The target is a bacterial DGC domain protein: MSKIKVVPCSGIGKVFGLMARESALRVTDVLASDICETACLAHIVSGDDEARAKVEGLNCISVDGCPALCAAKSIKASGGIVKAEFRVVDIMKEHRGKNAGDGTALSEEGWIITDDLADRIAAKAIEIAKEVE

The starting design is a minibinder of 74 residues: QYYYKSPDEFALQVAKRALKLYDSDEDRILFMRLIADDYVVNVNYGKPSKEYYKNSELAKELFKIVYKIYKKLQ

Folding the sequences together gives this model.
């Protein structure tokens, strides 16, 4: 089975973009490294045949830091299968009143929230891997 | 390190994708800005806070190239 592609949309100077990137990396480097790997959103968008081949027909998880859903839409446009969509705003609702930091550095609370998001993404990836077996 | 040989080639593809994915200038501009940011982050992986300011300026310059091409394609 091909690895599940975890694709974050990372905005510079946006704390939610930083959280999206860091949660995706924690999933692919630590929590579910045997079944997940990242794919670069900017590369996917470029329409490059090599980049398209890395997501086309494959199971993907999008992690969007803003409501434009750039990762989810770009995966779909390149022929990827979006099995799950995560938005940083949704997990922030479960951590109301906490300050995640800023676009240059996550606070201690921001890292706790990012780890929570990564745990949820990894759990979903494990579900997806079992379903496609 | 770079996925394309030039910023112009990258910008053309980003502008084309923005036109395909979104119907309004507002959404297209947001998309193009976020993709320029994402490109710069990926080529400067793991940079400290000093690199944030440099990366922000590079991403703004890349977005200007993308936007210029976007206006030509309309």
């Amino acid at each position: 089975m091909s690895k599940i592609k975890v694709v974050p949309c990372s905005g510079i100077g946006k704390v939610f973009g930083l959280m999206a990137r860091e949660s995706a990396l924690r999933v692919t480097d630590v929590l579910a490294s045997d079944i997940c790997e990242t794919a670069c959103l900017a590369h996917i968008v470029s329409g490059d045949d090599e980049a398209r081949a890395k997501v086309e027909g494959l199971n993907c998880i999008s992690v969007d830091g803003c409501p434009a859903l750039c990762a989810a839409k770009s995966i779909k446009a390149s022929g990827g299968i979006v099995k799950a969509e995560f938005r940083v705003v949704d997990i922030m609702k479960e951590h109301r009143g906490k300050n995640a930091g800023d676009g240059t550095a996550l606070s201690e609370e921001g890292w706790i929230i990012t780890d929570d998001l990564a745990d949820r993404i990894a759990a979903k990836a494990i579900e997806i891997a079992k379903e496609v077996e | 390190q770079y996925y394309y040989k030039s910023p112009d080639e990258f910008a053309l593809q980003v502008a084309k994708r923005a036109l395909k994915l979104y119907d309004s200038d507002e959404d297209r501009i947001l998309f193009m800005r976020l993709i320029a940011d994402d490109y710069v982050v990926n080529v400067n992986y793991g940079k400290p806070s000093k690199e944030y300011y440099k990366n922000s300026e590079l991403a703004k310059e890349l977005f200007k190239i993308v936007y210029k091409i976007y206006k030509k394609l309309q």

The site on the target includes a loop from C9 to K14 and a mostly helical stretch from C40 to S46. Target residues A68, C70 and K73 extend this surface, as do L18, R21, E22 and T104. All structures and changes in binding described here come from computation, not experiment. Each variant is compared with the baseline, the best design so far. Target residues are marked as such, and all others belong to the binder.

What does L34N+Y45I do to the starting design?

Result: It is predicted to improve binding and becomes the baseline. In helix 2, L34 lies against the target's C9, K14 and C70, and asparagine keeps both cysteine contacts. A polar side chain may suit this spot beside a loop. However, loop residue 45 also gives up a faint contact with target R21, so neither mutation can take sole credit.

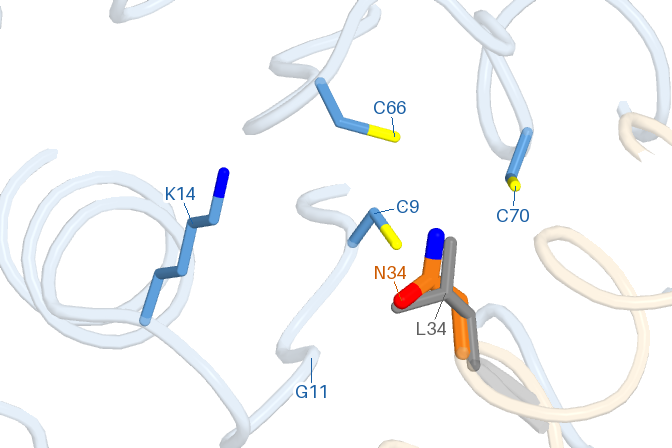
L34N beside target C9, K14 and C70, with the old side chain gray, the new one orange and target residues blue. The close-ups each come from a single predicted structure, whose polar contacts are dashed; the discussion ignores those that don't recur across predictions.

How does L21S+D38E fare?

Result: Predicted binding is greatly impaired. D38, in helix 2, hydrogen-bonds to the target's S10 side chain and S10 and A42 backbone. Glutamate keeps the charge but loses the backbone bonds, probably because it is too long. In helix 1, position 21 trades packing against target K73 for a hydrogen bond from its own backbone.

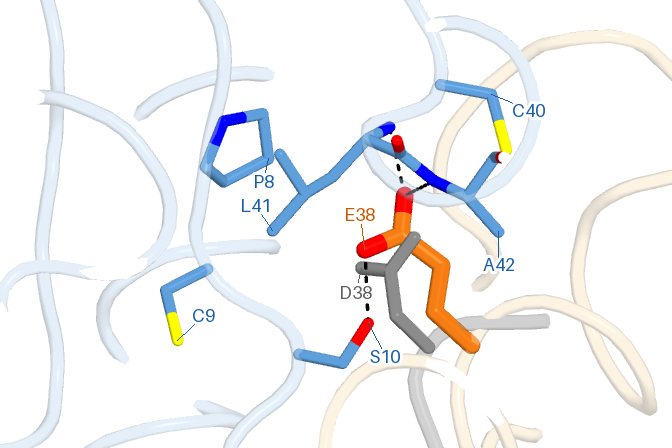
D38E with target S10, L41 and A42.

What follows from Y3R+I35N?

Result: The pair is predicted to be strongly deleterious. Loop position 3 has no stable contact before or after. I35, in helix 2, rests on the target's L41, A42 and V45, and asparagine loses touch with that alanine. A polar amide probably suits this hydrophobic patch poorly, and D38 also loses its bond to the target's S10 backbone.

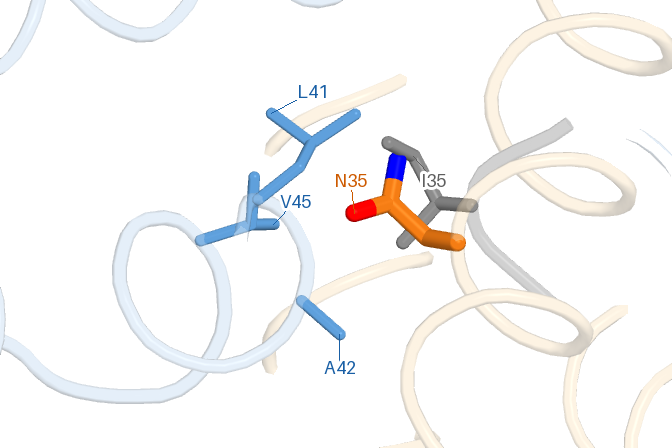
I35N with target L41, A42 and V45.

What happens with I35F+D38H?

Result: This variant is predicted to impair binding severely. The complex cannot be modelled reliably, so its contacts are unknown. The rings may crowd the space that I35 and D38 fill around target L41 and A42, but that is conjecture.

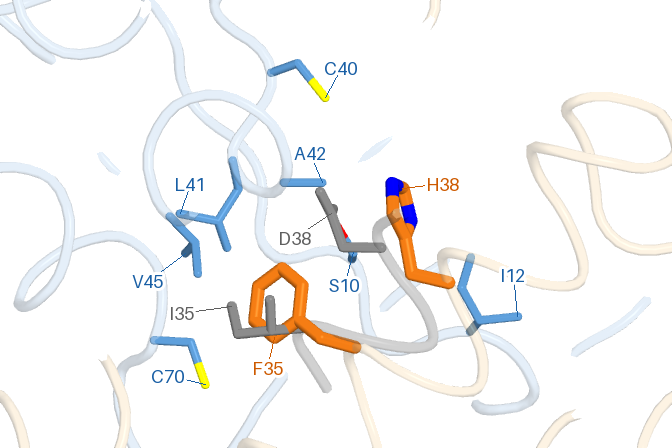
I35F and D38H with target S10, L41, A42 and V45.

How does Y3H+F10I compare with the baseline?

Result: It is predicted to impair binding. F10, in helix 1, covers the target's A42 and S46, whereas isoleucine only grazes that serine. H3 barely reaches target E50. Losing the ring's broad surface is a plausible cause, and new hydrogen bonds from K5 and N34 apparently do not compensate.

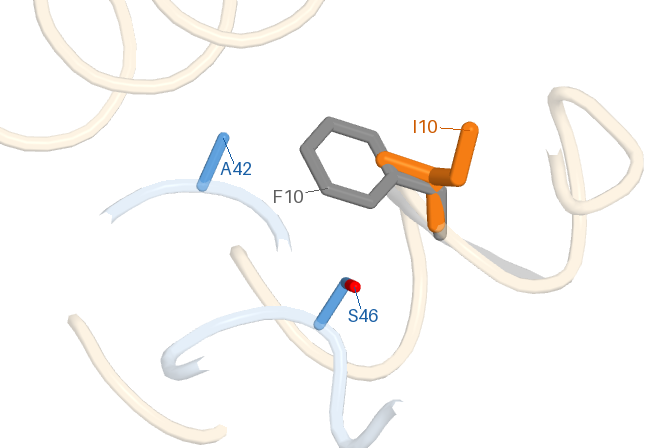
F10I with target A42 and S46.

What is the effect of D37A+N55A+S56R?

Result: The combination is predicted to be beneficial, and all three mutations carry forward. In helix 2, A37 stays against target G11 but gives up the aspartate's packing and backbone bond at target I12. In helix 3, position 55 remains marginal, while R56 reaches target T104. D38 gains a bond to the target's L41 backbone and Y52 meets target L18, suggesting that the binder settles better overall.

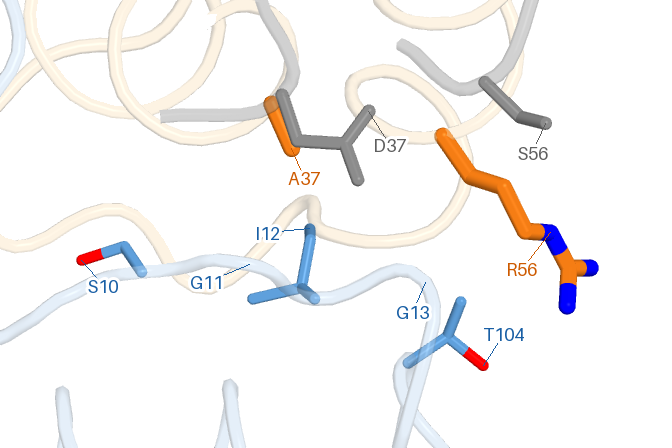
D37A and S56R with target G11, I12 and T104.

Where does Y2T+Y3N+R56S lead?

Result: Binding is predicted to be much impaired. Near the N terminus, T2 lies against target H43 and N3 makes only glancing contacts. S56 no longer reaches target T104. The cost may be partly indirect, since D38 loses packing against target L41 and Y52 loses a hydrogen bond to target E22.

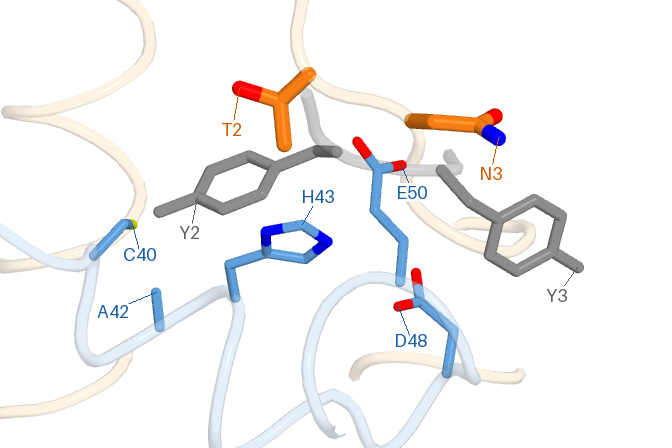
Y2T and Y3N with target H43, D48 and E50.

What about R17D+R56L?

Result: The pair is predicted to be deleterious. R17, in helix 1, lies against target V45, which the shorter aspartate scarcely reaches. L56 loses target T104 and only brushes the target's I12 and G13. Arginine offers a long packing surface as well as a charge, and losing either could matter here.

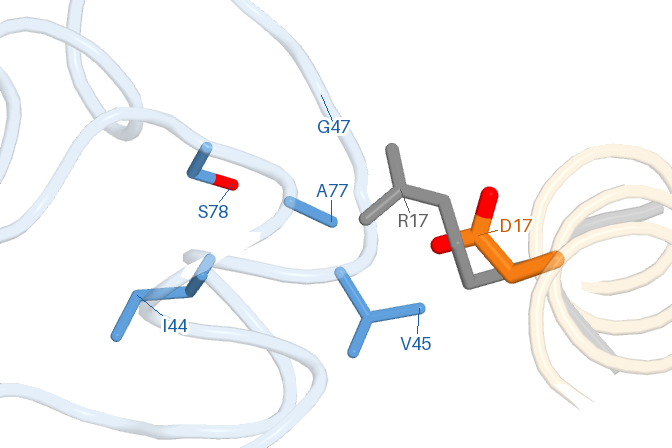
R17D with target V45, A77 and S78.

How does the design respond to L30I+N34P+R56S?

Result: Its predicted binding is sharply impaired. I30, in helix 2, draws back from the target's C66 and A68, and S56 has no lasting contact. P34 meets target S10 in place of target C9, G11 and C70. Proline lacks a backbone NH and may distort helix 2, which would explain why D38 loses its bonds to the target's S10 and L41 backbone.

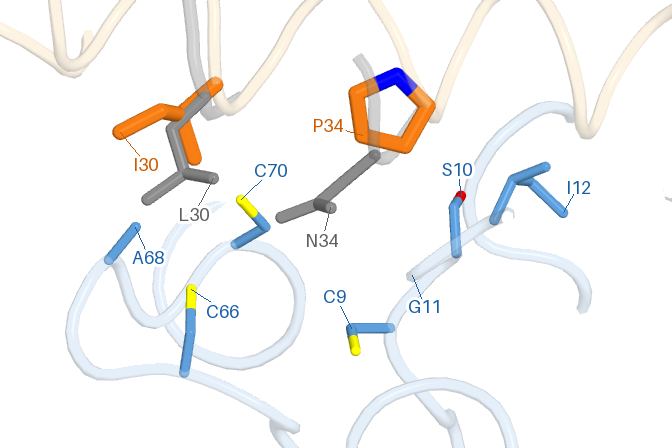
L30I and N34P with target C9, S10, A68 and C70.

What comes of F10Y+Q13G+Y52P?

Result: Together they are predicted to be highly deleterious. Y52, in helix 3, touches the target's I12, L18, R21 and T104 and hydrogen-bonds to its E22. Proline keeps none of this. In helix 1, G13 loses target S46, although Y10 gains a bond to the target's A42 backbone. Removing Y52 is a likely cause, and both glycine and proline can also destabilize helices.

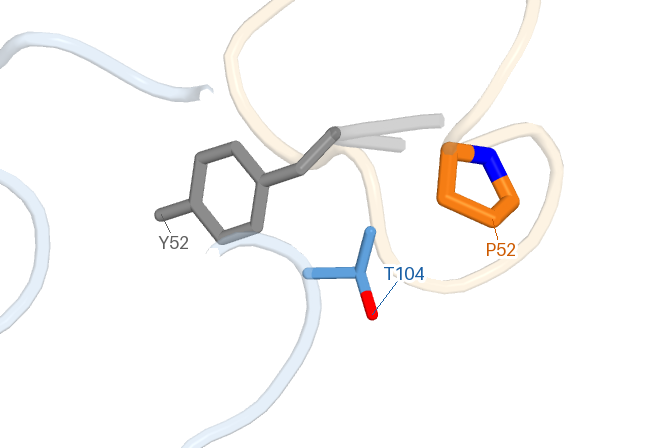
Y52P with target T104, the old binder superimposed on the new pose.

What does N34L+A37D+K71L do?

Result: It is predicted to impair binding greatly. Two mutations restore starting residues, while position 71 in helix 3 has no stable target contact. D37 regains its bond to the target's I12 backbone, but L34 lacks the contact with target G11 and N42 loses its bond to target R21. An added hydrogen bond must be weighed against what shifts around it.

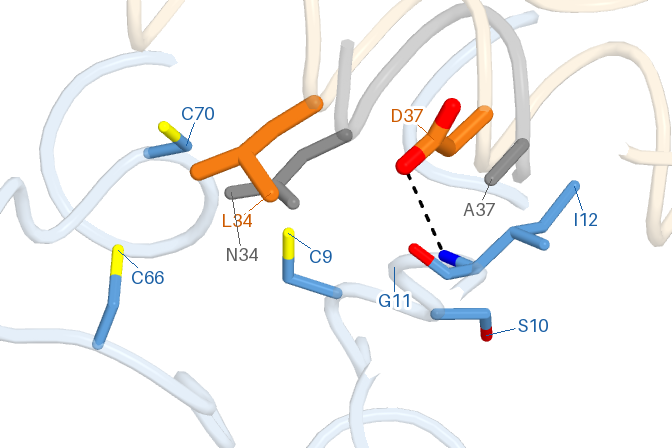
N34L and A37D with target C9, G11, I12 and C70.

How does Y2M+A37Y+P48Y turn out?

Result: It is predicted to be about neutral, and the baseline stays. Y37 spreads along the target loop from S10 to G13, and loop residue Y48 bonds to target D29. M2 makes no stable contact. Meanwhile, V41 and Y52 lose target I12 and F10 loses target A42, so gains and losses may cancel.

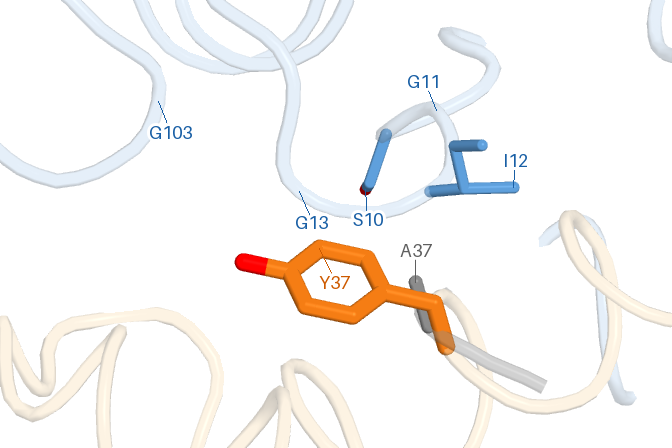
A37Y with target S10, G11, I12 and G13.

What is the outcome of D38F+K47Y?

Result: The prediction is a large impairment of binding. Phenylalanine still touches target S10, but its ring cannot replace the aspartate's hydrogen bonds to target S10, L41 and A42. Loop residue 47 shifts from target L25 to target A105. Although D38 is not changed alone, this outcome and those with glutamate and histidine suggest a need for a short hydrogen-bond acceptor.

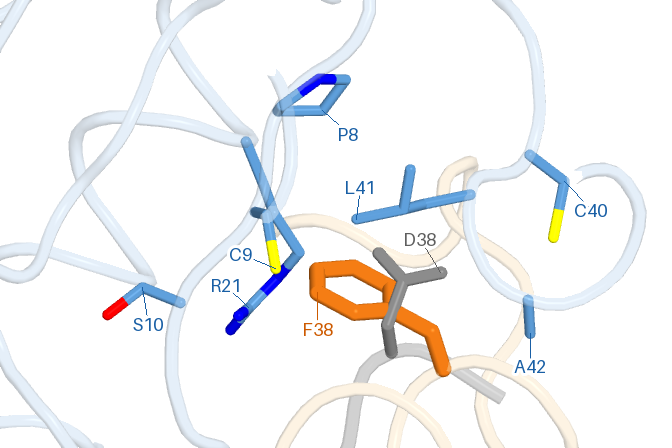
D38F with target S10, L41 and A42.

What happens with Q1Y+Y2S?

Result: Predicted binding is essentially unchanged, and the mutations are not kept. Neither new residue engages the target, and Y2 only skims the target's C40 and H43 in the baseline. This tolerance hints that the cost of Y2T+Y3N+R56S does not come from losing Y2.

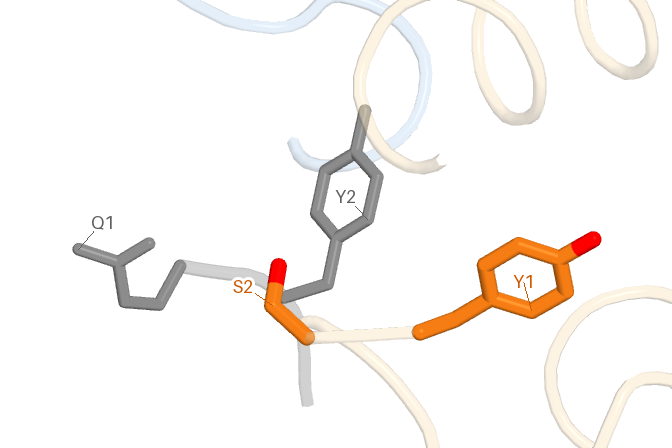
Q1Y and Y2S, with the old binder superimposed on the new pose and no target residue near enough to draw.

How does Q13K+R56A fare?

Result: The pair is predicted to improve binding and joins the baseline. K13 keeps the glutamine's contact with target S46, and loop residue Y4 gains a hydrogen bond to that serine's side chain. A56 only skims the target's I12, G13 and T104, so the arginine's packing appears dispensable. Alanine may favor helix 3 more than serine or leucine does, but the two mutations' effects cannot be separated.

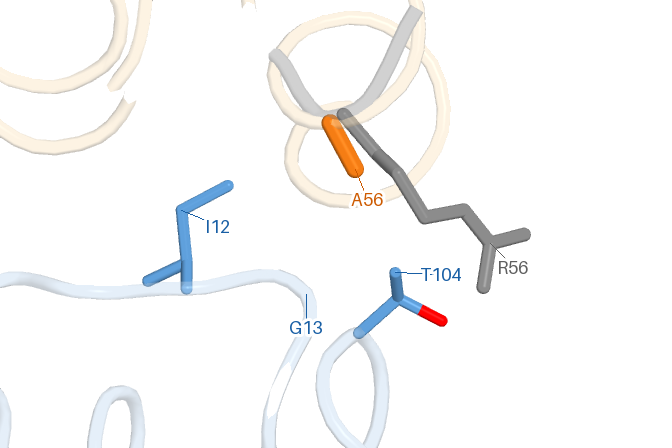
R56A with target I12, G13 and T104.

What follows from Y4F+Y53E?

Result: The predicted effect is roughly neutral, leaving the baseline in place. Without the hydroxyl, F4 loses its hydrogen bonds to target S46 but still rests against it. In helix 3, E53 makes firmer contact with target T104. Either those bonds contribute little or the new contact offsets their loss.

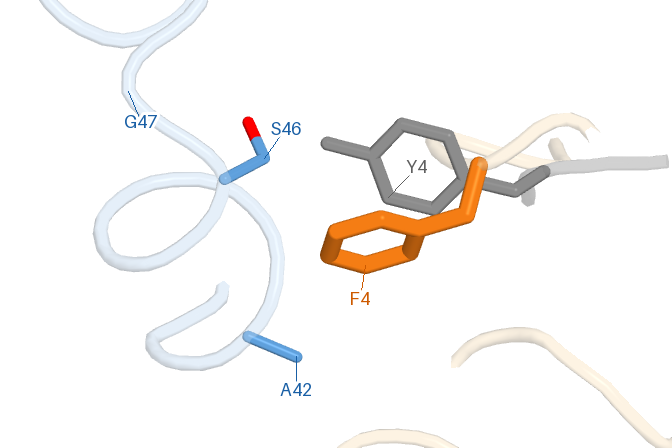
Y4F with target A42, S46 and G47.

What is the effect of V41K+A55N?

Result: These mutations are predicted to be strongly deleterious. V41, in helix 2, sits against target R21, whereas lysine instead bonds to the target's S10 backbone. D38 loses its own backbone bond there, and Y4 loses its bonds to target S46. Lysine may be avoiding the arginine's positive charge and competing with D38. Position 55 barely reaches target I12 either way.

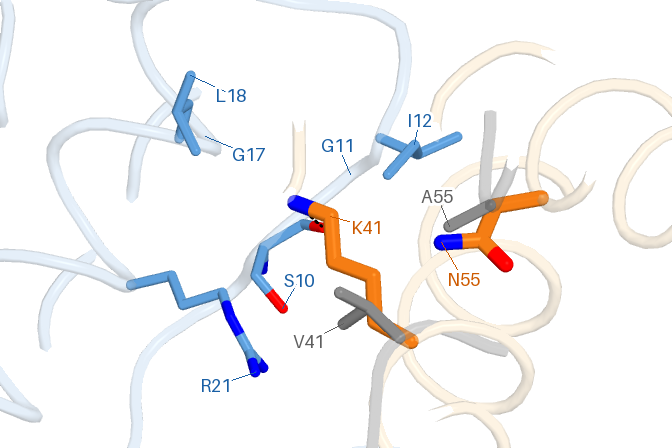
V41K and A55N with target S10, I12 and R21.

How does A37L+A55E compare?

Result: Binding is predicted to be severely impaired. L37 touches target G11 just as alanine does, and E55 has no stable contact. Next door, D38 loses its packing and backbone-to-backbone bond with target S10, suggesting that helix 2 sits less snugly against the target loop.

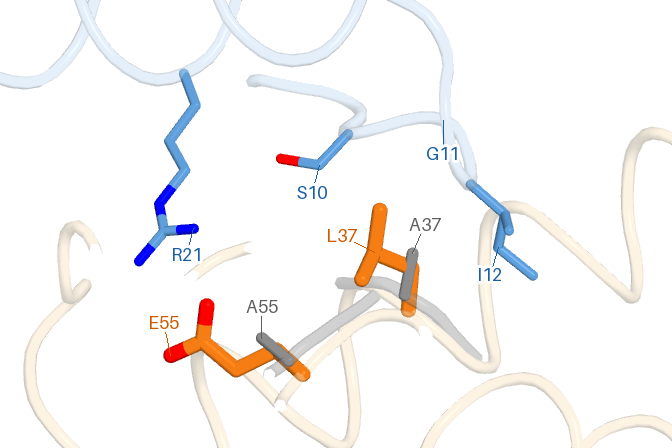
A37L and A55E with target S10, G11 and I12.

What comes of D27L+A37L?

Result: This pair is also predicted to impair binding greatly. Position 27, in helix 2, loses a faint contact with target A68. L37 meets the target's G11 and I12, while Y52 loses that isoleucine and D38 again loses the same contacts with target S10. The repetition points toward A37L, though size alone cannot explain it, because the variant with the larger Y37 is about neutral.

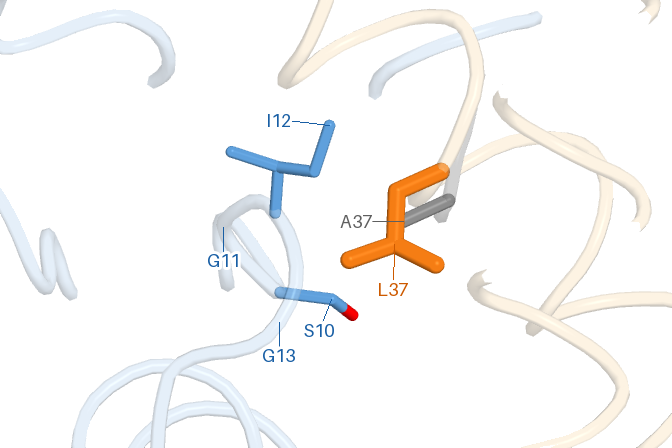
A37L with target S10, G11, I12 and G13.

The best design overall carries Q13K+L34N+D37A+Y45I+N55A+S56A relative to the start. It is predicted to bind far better than the starting design, and its interface is modelled with confidence.

Its sequence is: QYYYKSPDEFALKVAKRALKLYDSDEDRILFMRNIAADYVVNVNIGKPSKEYYKAAELAKELFKIVYKIYKKLQ

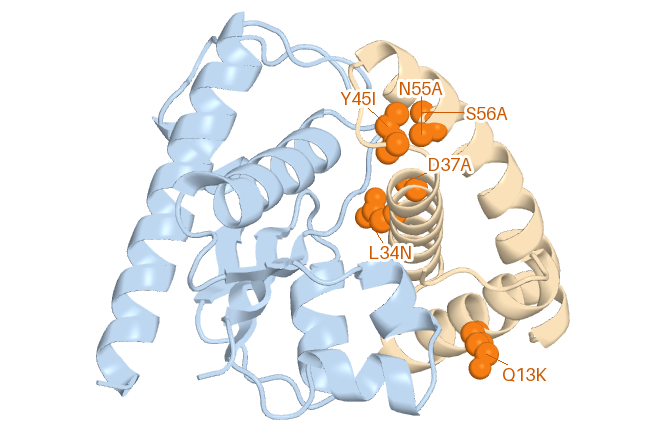
The whole final complex, with the target pale blue, the binder pale orange and side chains that differ from the start as orange spheres.

For this target, the predictions favor an interface centered on helix 2, although every variant combines mutations and so each single-position preference is an inference. They favor aspartate at 38, bonding to the target's S10, L41 and A42, and isoleucine at 35 on the target's hydrophobic L41, A42 and V45. Asparagine at 34 and alanine at 37 suit the target loop, while V41 and N42 engage target R21.

Around this center, the predictions favor tyrosine at 52 for packing and hydrogen bonding near target R21 and E22. They also favor aromatic rings at 4 and 10 beside target S46, a long side chain at 17 against target V45, and K13 paired with A56. Y22, F31 and Y39 add aromatic contacts, but like N42 they are never varied, while positions 1 and 2 appear tolerant.

The predictions argue against replacing D38, even with glutamate, and against asparagine at 35, leucine at 37, lysine at 41 and proline in the contacting helices. They favor preserving the hydrogen bonds around D38 over adding contacts at the edges of the site.